# Design review: a minibinder against a Kribbella DUF3168 protein

The binder covered a stretch of β-strands on the DUF3168 domain-containing protein from Kribbella, together with the neighboring N-terminal segment. This surface offered exposed hydrophobic side chains, backbone groups available for hydrogen bonding, and several positive charges.

Target sequence: MITTRKSIADALSTVPGIKGYAKKPKVTKAGDAWPLINELTRGPALVFQTTWRIAVTIGSDEGSAIDKFDTLIPEVTQALQEVVYVDSARPIAVPTEAGDLYGVELIARSE

Starting binder, 65 residues: SRLEEIVEEFVEEGHITLEALERVFREFGREATARELRRILRRARRDGDEEKVIMVRAMLDVLAQ

The predicted pose of the binder on its target:
């Protein structure tokens, strides 16, 4: 199977409370998640390796969002394992017109 | 243009192979492809389309080799 932004979105959507999108939605709500292409590098066997930045929003209250990282990161990583290899995760804030949404950003790679 | 449509398909999928890229180069010619990719790159930078910039730079890097 070839990993695409749609396959990442579908995998993200399997996690309770998360709605995966192929691209960042225009109006972003808590629980929305989406990939961005971060880098393309030459891989073995005549393919490119894609590095992805995968945003997963949790909520508008920073403390409540942080409390969920230890549970959410393993769940999202497990959900993504058939489509990408997750290398790392870090906290993020996504600005919206209604204020910041807090969450995690996973760095992941696919072939 | 046809080449820009192909670039957009690569970005939409987030996947490209060297074989797919070499087919593009053969279809359009390496020099013509490079010229058009540079035009696409300038537009993508102007528009803030970071994913397209990443894709086009990868394609241009292959042509430079």
């Amino acid at each position: 199977m070839i990993t695409t932004r749609k396959s990442i979105a579908d995998a993200l959507s399997t996690v309770p409370g998360i709605k995966g999108y192929a691209k960042k939605p225009k109006v972003t709500k808590a629980g929305d998640a989406w990939p961005l292409i971060n880098e393309l590098t030459r891989g073995p066997a005549l393919v490119f390796q894609t590095t992805w930045r995968i945003a997963v929003t949790i909520g508008s209250d920073e403390g409540s969002a942080i409390d969920k990282f230890d549970t959410l990161i393993p769940e999202v990583t497990q959900a993504l394992q058939e489509v990408v290899y997750v290398d790392s995760a870090r906290p993020i804030a996504v600005p919206t017109e209604a204020g910041d949404l807090y969450g995690v950003e996973l760095i992941a790679r696919s072939e | 243009s046809r080449l820009e449509e192909i670039v957009e398909e690569f970005v939409e999928e987030g996947h490209i192979t060297l074989e797919a890229l070499e087919r593009v180069f053969r279809e359009f010619g390496r020099e013509a492809t490079a010229r058009e990719l540079r035009r696409i790159l300038r537009r993508a930078r102007r528009d803030g389309d970071e994913e397209k910039v990443i894709m086009v730079r990868a394609m241009l890097d292959v042509l430079a080799q």

At the start, the end of the binder's helix 1 hydrogen-bonded to target Arg5, and the following loop and helix 2 lay against target Ile2, Leu46 and Phe48. Helix 4 ran along target residues 36 to 42, with binder Glu51 forming a salt bridge to Arg5.

All structures and outcomes here were computed, and none was confirmed by experiment. Each design was made from, and compared with, the incumbent, meaning the best design up to that point. Substitutions always refer to the binder.

## 1. p.Ile54Lys

Relative to the incumbent, p.Ile54Lys was predicted to bind worse. In helix 4, Ile54 had rested against target Ile37, Asn38, Glu39 and Leu40. Lysine kept only Asn38, adding a hydrogen bond to its backbone, while binder Glu50 gained a salt bridge to target Arg53. These polar gains apparently did not repay the loss of broad hydrophobic contact. The starting design remained the incumbent.

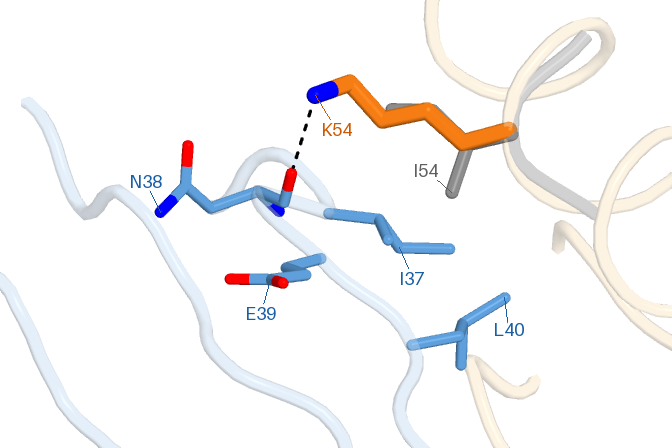
Position 54 in p.Ile54Lys beside target Ile37, Asn38, Glu39 and Leu40, with the old side chain gray, the new one orange and the target's residues blue. Each close-up shows one of several predicted models, with close polar atoms joined by dashes; some don't hold up in repeat predictions, and the text doesn't count them.

## 2. p.Met55Leu

The modelled effect of p.Met55Leu on binding was unfavorable. Met55, in helix 4, had leaned on target Leu40. With leucine the complex could not be placed reliably, so no new contacts could be read. Leucine is also hydrophobic, but its branched side chain may have fitted less well than flexible methionine. The substitution was dropped.

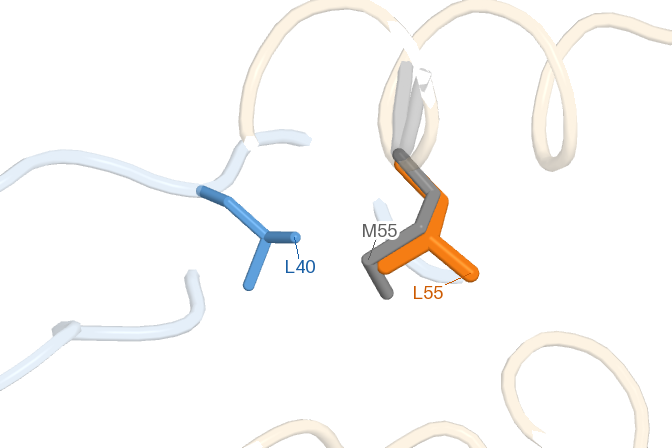
The p.Met55Leu substitution with target Leu40.

## 3. p.Glu12Asp

For the p.Glu12Asp variant, predicted affinity rose above the incumbent's. Both acids, near the end of helix 1, made a backbone hydrogen bond to target Arg5 and a salt bridge to target Lys23, so the contacts did not explain the gain. The shorter aspartate may have held the same charge in place with less freedom to move. This design became the incumbent.

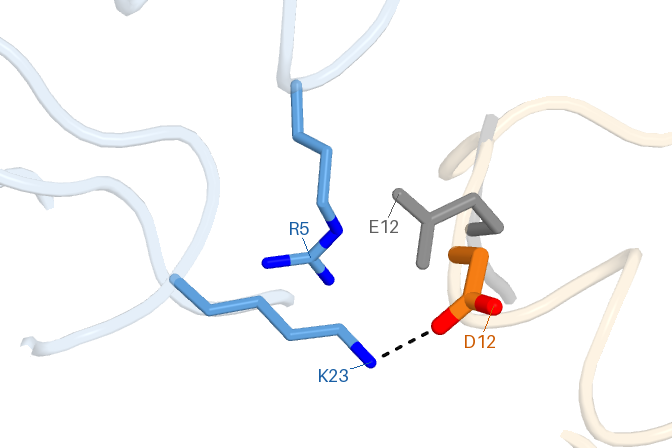
The p.Glu12Asp substitution with target Arg5 and Lys23.

## 4. p.Glu13Asn/p.Ile16Pro

The p.Glu13Asn/p.Ile16Pro variant was a weaker predicted binder than the incumbent. Glu13, in helix 1, had shared a backbone-to-backbone hydrogen bond with target Arg5, whereas asparagine only grazed that region. In the loop, Pro16 kept isoleucine's contact with target Phe48.

Binder Ala58 gained contact with Phe48, but Asp12 lost its hydrogen bond to Arg5, His15 left target Ile2, and Leu21 left Phe48. Proline restricts the backbone and could have reshaped the loop, although neither substitution was tested alone. Both were discarded.

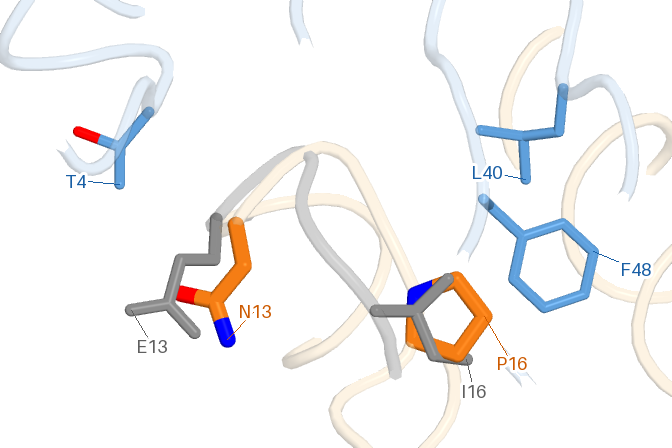
The p.Glu13Asn/p.Ile16Pro substitutions with target Thr4, Leu40 and Phe48.

## 5. p.Val56Ala

With p.Val56Ala, computed affinity showed no real departure from the incumbent. Neither valine nor alanine at this helix 4 position touched the target consistently, which probably explained why trimming the side chain mattered little. Val56 was retained.

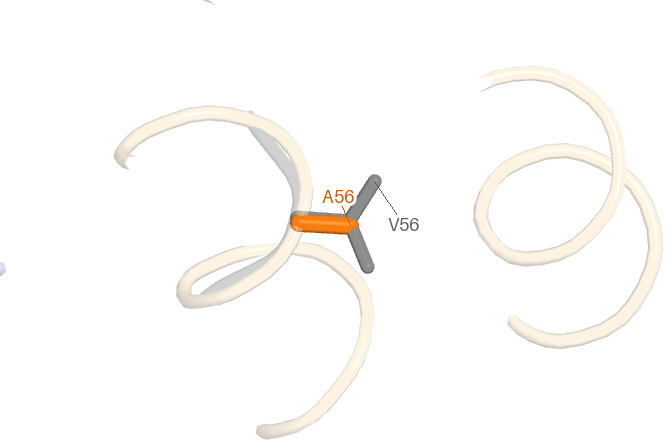
The p.Val56Ala substitution, with no target residue near enough to draw.

## 6. p.His15Tyr/p.Ala58Phe

Relative to the incumbent, p.His15Tyr/p.Ala58Phe was predicted to bind far better. In the loop, Tyr15 lay against target Ile2 as histidine had. In helix 4, Ala58 had reached only target Leu40, but phenylalanine spread across Leu40, Thr41, Arg42 and Phe48. Binder Ile54 gave up its own contact with Leu40.

An aromatic ring covering surface that alanine had left open was a plausible explanation, but the substitutions arrived together and neither could be credited alone. Both joined Asp12 in the new incumbent.

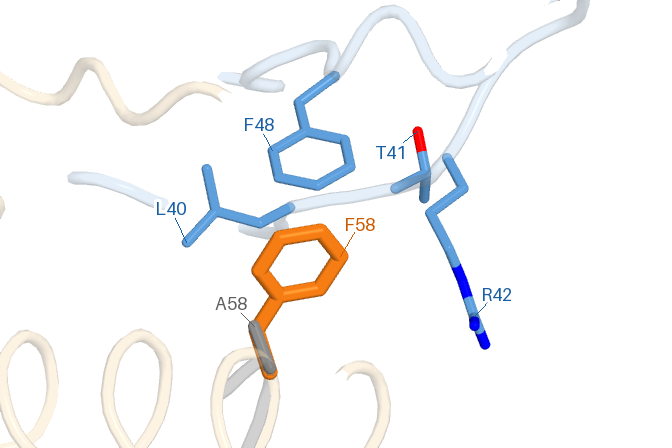
The p.Ala58Phe substitution with target Leu40, Thr41, Arg42 and Phe48.

## 7. p.Glu5Arg/p.Arg57Lys

The pair p.Glu5Arg/p.Arg57Lys had essentially no effect on modelled binding. One substitution reversed a charge in helix 1, and the other conserved a charge in helix 4. Neither position had lasting contact with the target before or after, and neither change was kept.

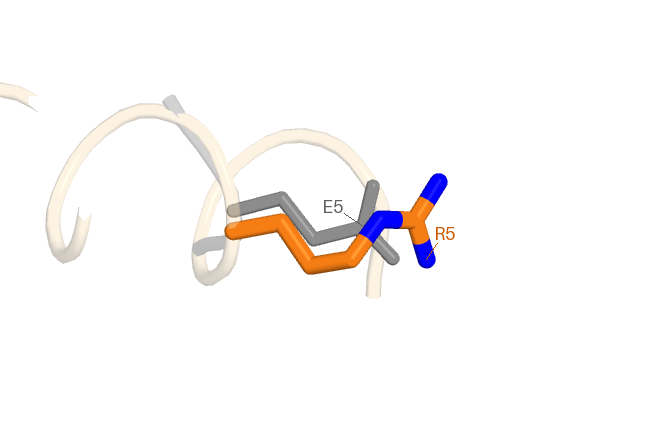
The p.Glu5Arg substitution, with no target residue within drawing range.

## 8. p.Leu21Phe

For the p.Leu21Phe variant, predicted affinity fell far below the incumbent's. Leu21, in helix 2, had sat against target Phe48, but phenylalanine made no consistent contact with the target. Although aromatic rings often pair well, this one was probably too bulky or rigid for the place leucine had occupied. Leu21 stayed.

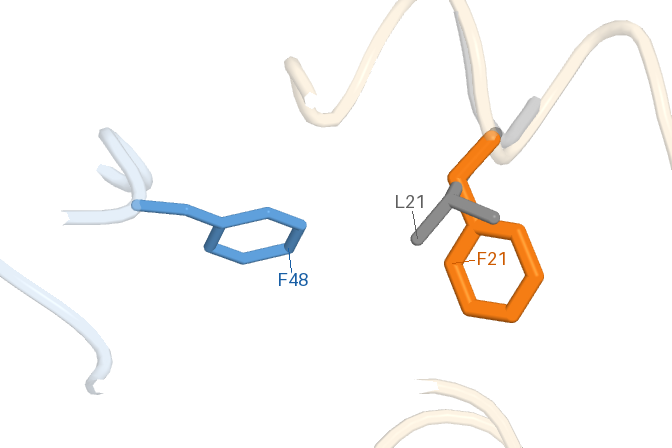
The p.Leu21Phe substitution with target Phe48.

## 9. p.Gly14Ile

Set against the incumbent, p.Gly14Ile was a much weaker binder in the prediction. Gly14, in the loop after helix 1, had made a backbone hydrogen bond to target Thr50. Isoleucine instead pressed against target Arg5, Ile37 and Trp52, and binder Glu50 gained a salt bridge to target Arg53.

Meanwhile binder Asp12 and Glu13 lost their backbone hydrogen bonds to Arg5, and Val62 lost contact with target Phe48. Glycine probably allowed a close approach or a backbone turn that a branched residue could not, and it was retained.

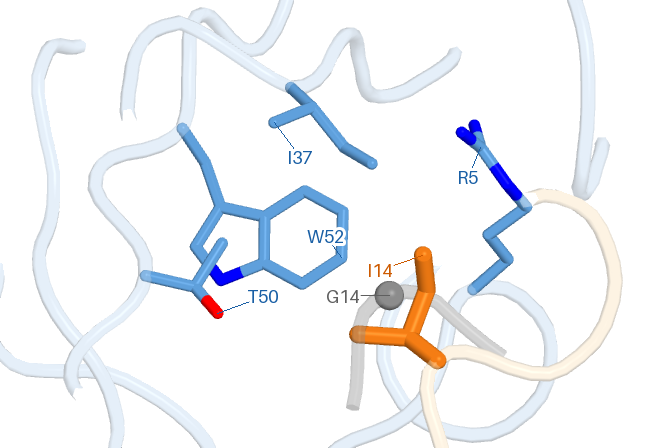
The p.Gly14Ile substitution with target Arg5, Ile37, Thr50 and Trp52.

## 10. p.Leu18Ser/p.Ile54Val

With p.Leu18Ser/p.Ile54Val, computed affinity declined from the incumbent's. In helix 2, Leu18 had lain against target Leu46 and Phe48. Serine still touched Phe48 but exchanged the Leu46 packing for a hydrogen bond to that residue's backbone. In helix 4, Val54 kept target Glu39 and lost Ile37 and Asn38. Both smaller side chains covered less of the target, so either could have caused the decline. Neither was carried forward.

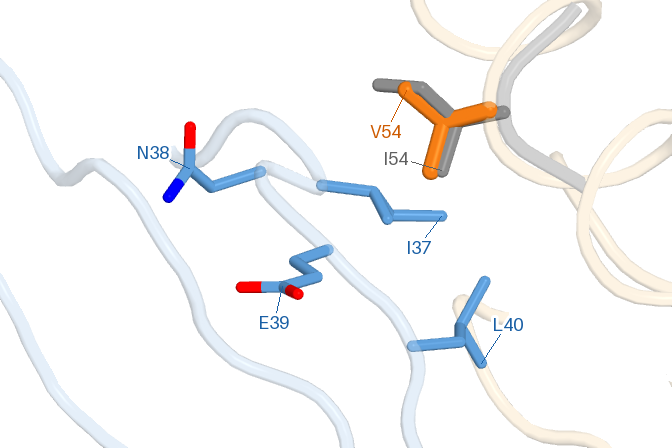
The p.Ile54Val substitution with target Ile37, Asn38, Glu39 and Leu40.

## 11. p.Glu50Gln/p.Val56Ala

The p.Glu50Gln/p.Val56Ala design was expected to bind about as well as the incumbent. In helix 4, Glu50 had only brushed target Arg53, and neutral glutamine made no regular contact. Position 56 again stayed clear of the target. The charge at position 50 therefore seemed to contribute little, and the incumbent stood.

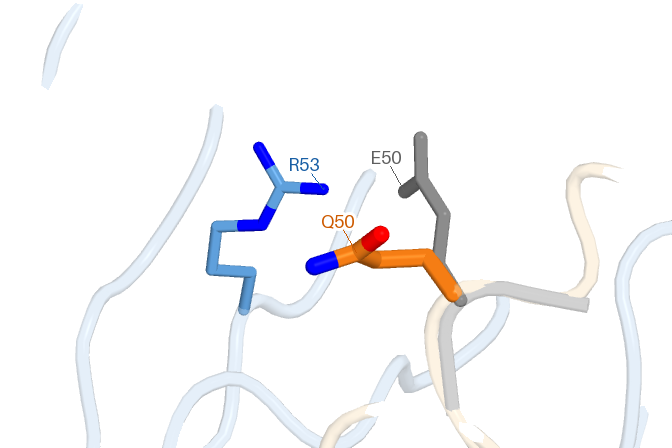
The p.Glu50Gln substitution with target Arg53.

## 12. p.Glu5Arg/p.Glu50Gln

Combining p.Glu5Arg/p.Glu50Gln left predicted binding about where it was. Position 5 remained out of contact, and position 50 again lost its marginal approach to target Arg53. The binder became more positive overall, but charge outside the main interface appeared to matter little. Neither substitution was adopted.

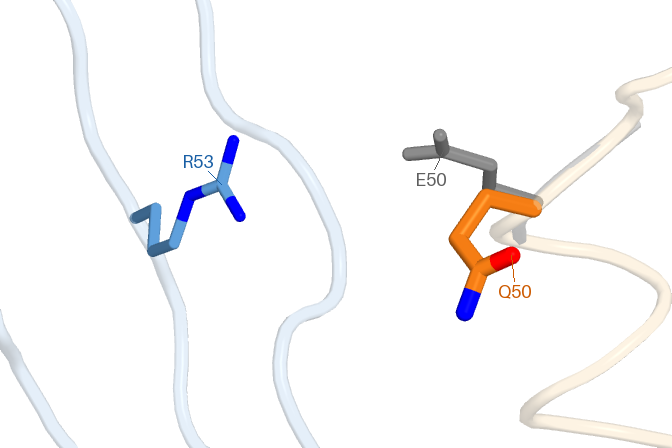
Binder position 50 in p.Glu50Gln, shown with target Arg53.

## 13. p.Leu18Tyr

For the p.Leu18Tyr variant, modelled affinity fell sharply relative to the incumbent. Tyrosine kept leucine's contacts with target Leu46 and Phe48, added Val47, and hydrogen-bonded to the backbones of Gly43 and Leu46. Binder Ile16 gained a backbone hydrogen bond with Phe48 and Tyr15 reached target Thr4, while Ile54 lost target Glu39.

The richer contacts did not explain the loss. The changes elsewhere suggested that the binder had shifted, perhaps into a poorer overall fit than leucine allowed. Leu18 was kept.

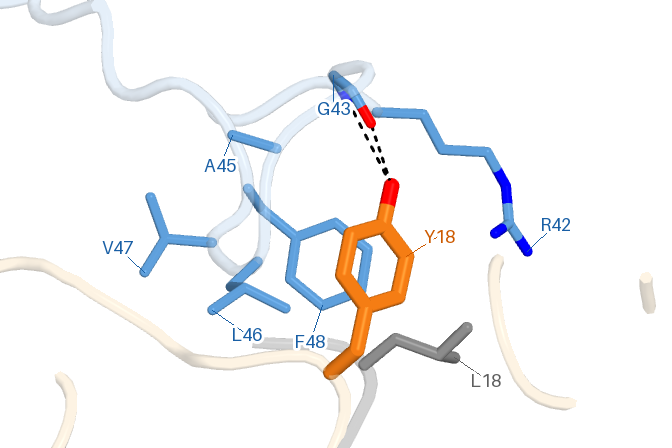
The p.Leu18Tyr substitution with target Arg42, Gly43, Ala45, Leu46, Val47 and Phe48.

## 14. p.Asp12Glu

The p.Asp12Glu variant was a weaker predicted binder than the incumbent. Restoring glutamate preserved the backbone hydrogen bond to target Arg5 and the salt bridge to Lys23, so the contacts again offered no explanation. The result agreed with design 3, showing the preference for the shorter acid with Tyr15 and Phe58 present as well. Asp12 stayed.

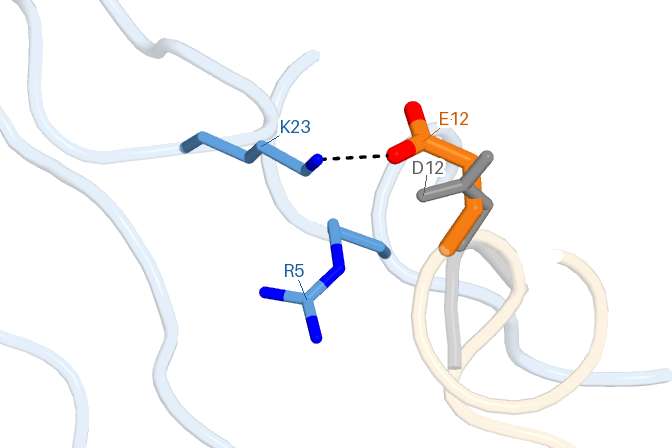
The p.Asp12Glu substitution with target Arg5 and Lys23.

## 15. p.Tyr15Asn

With p.Tyr15Asn, computed affinity stayed close to the incumbent's. The loop traded tyrosine's contact with target Ile2 for a hydrogen bond from asparagine to the backbone of target Thr3. An aromatic ring thus seemed dispensable here. This pointed toward Phe58 as the main contributor in design 6, without isolating it, because the new hydrogen bond could have compensated. Tyr15 was retained.

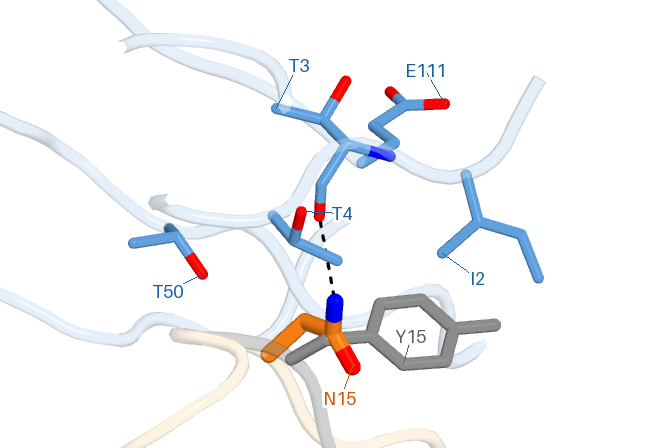
The p.Tyr15Asn substitution with target Ile2, Thr3, Thr4, Thr50 and Glu111.

## 16. p.Glu5Arg/p.Val56Ala

Relative to the incumbent, p.Glu5Arg/p.Val56Ala was predicted to bind about the same. Neither the helix 1 position nor the helix 4 position engaged the target, with old or new side chains, in keeping with their earlier tolerance. The incumbent was unchanged.

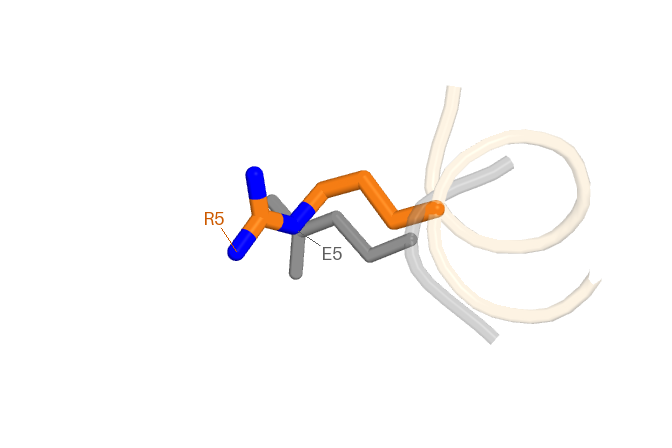
The p.Glu5Arg substitution, with no target residue close enough to show.

## 17. p.Leu18Arg/p.Asp61Tyr

The modelled effect of p.Leu18Arg/p.Asp61Tyr was strongly unfavorable. Arg18 still touched target Phe48, but replaced leucine's packing against Leu46 with a backbone hydrogen bond and brought a positive charge near target Arg42. Position 61, in helix 4, made no persistent contact as either residue.

As in design 13, binder Tyr15 reached target Thr4 and Ile16 hydrogen-bonded to the Phe48 backbone. A similar shift, with charge repulsion added, could have accounted for the loss, although a role for Tyr61 was not excluded. Both substitutions were discarded.

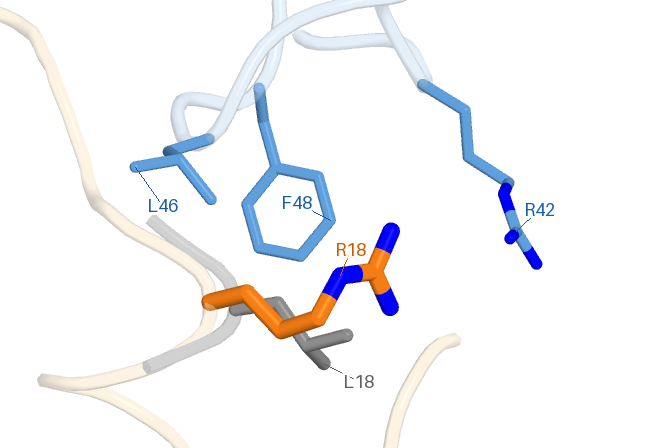
The p.Leu18Arg substitution with target Arg42, Leu46 and Phe48.

## The best design and what the target wants

The best design was design 6, carrying p.Glu12Asp/p.His15Tyr/p.Ala58Phe. It was predicted to bind far better than the starting binder, with a confidently modelled interface.

Final binder: SRLEEIVEEFVDEGYITLEALERVFREFGREATARELRRILRRARRDGDEEKVIMVRFMLDVLAQ

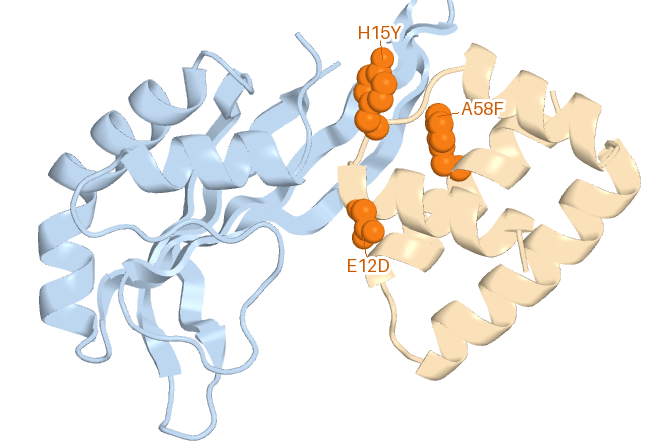
The whole final complex, with the target pale blue, the binder pale orange and the side chains that differ from the start as orange spheres.

The predictions favored close hydrophobic cover of target Leu40, Leu46 and Phe48. Binder Ile16, Leu18, Leu21, Phe58 and Val62 gathered around Phe48, while Met55 and Phe58 covered Leu40 and Ile54 lay along target residues 37 to 39. Shape appeared to matter as much as hydrophobicity. A large aromatic was accommodated at 58, whereas leucine was preferred at 18 and 21, isoleucine at 54 and methionine at 55.

On the polar side, the predictions favored keeping the backbone of binder residues 11 to 13 against target Arg5, with aspartate at 12 for target Lys23 and glycine at 14 beside target Thr50. Binder Glu51 also paired with Arg5, though it was never varied. Position 15 accepted tyrosine or asparagine, and positions 5, 50, 56 and 57 tolerated the substitutions tried.

The models argued against bulk at 14, aromatics at 18 or 21, and lysine at 54. Proline at 16 and a positive charge near target Arg42 were also suspect, though seen only in paired substitutions. Extra hydrogen bonds and salt bridges did not rescue predicted binding when they came at the expense of the existing fit.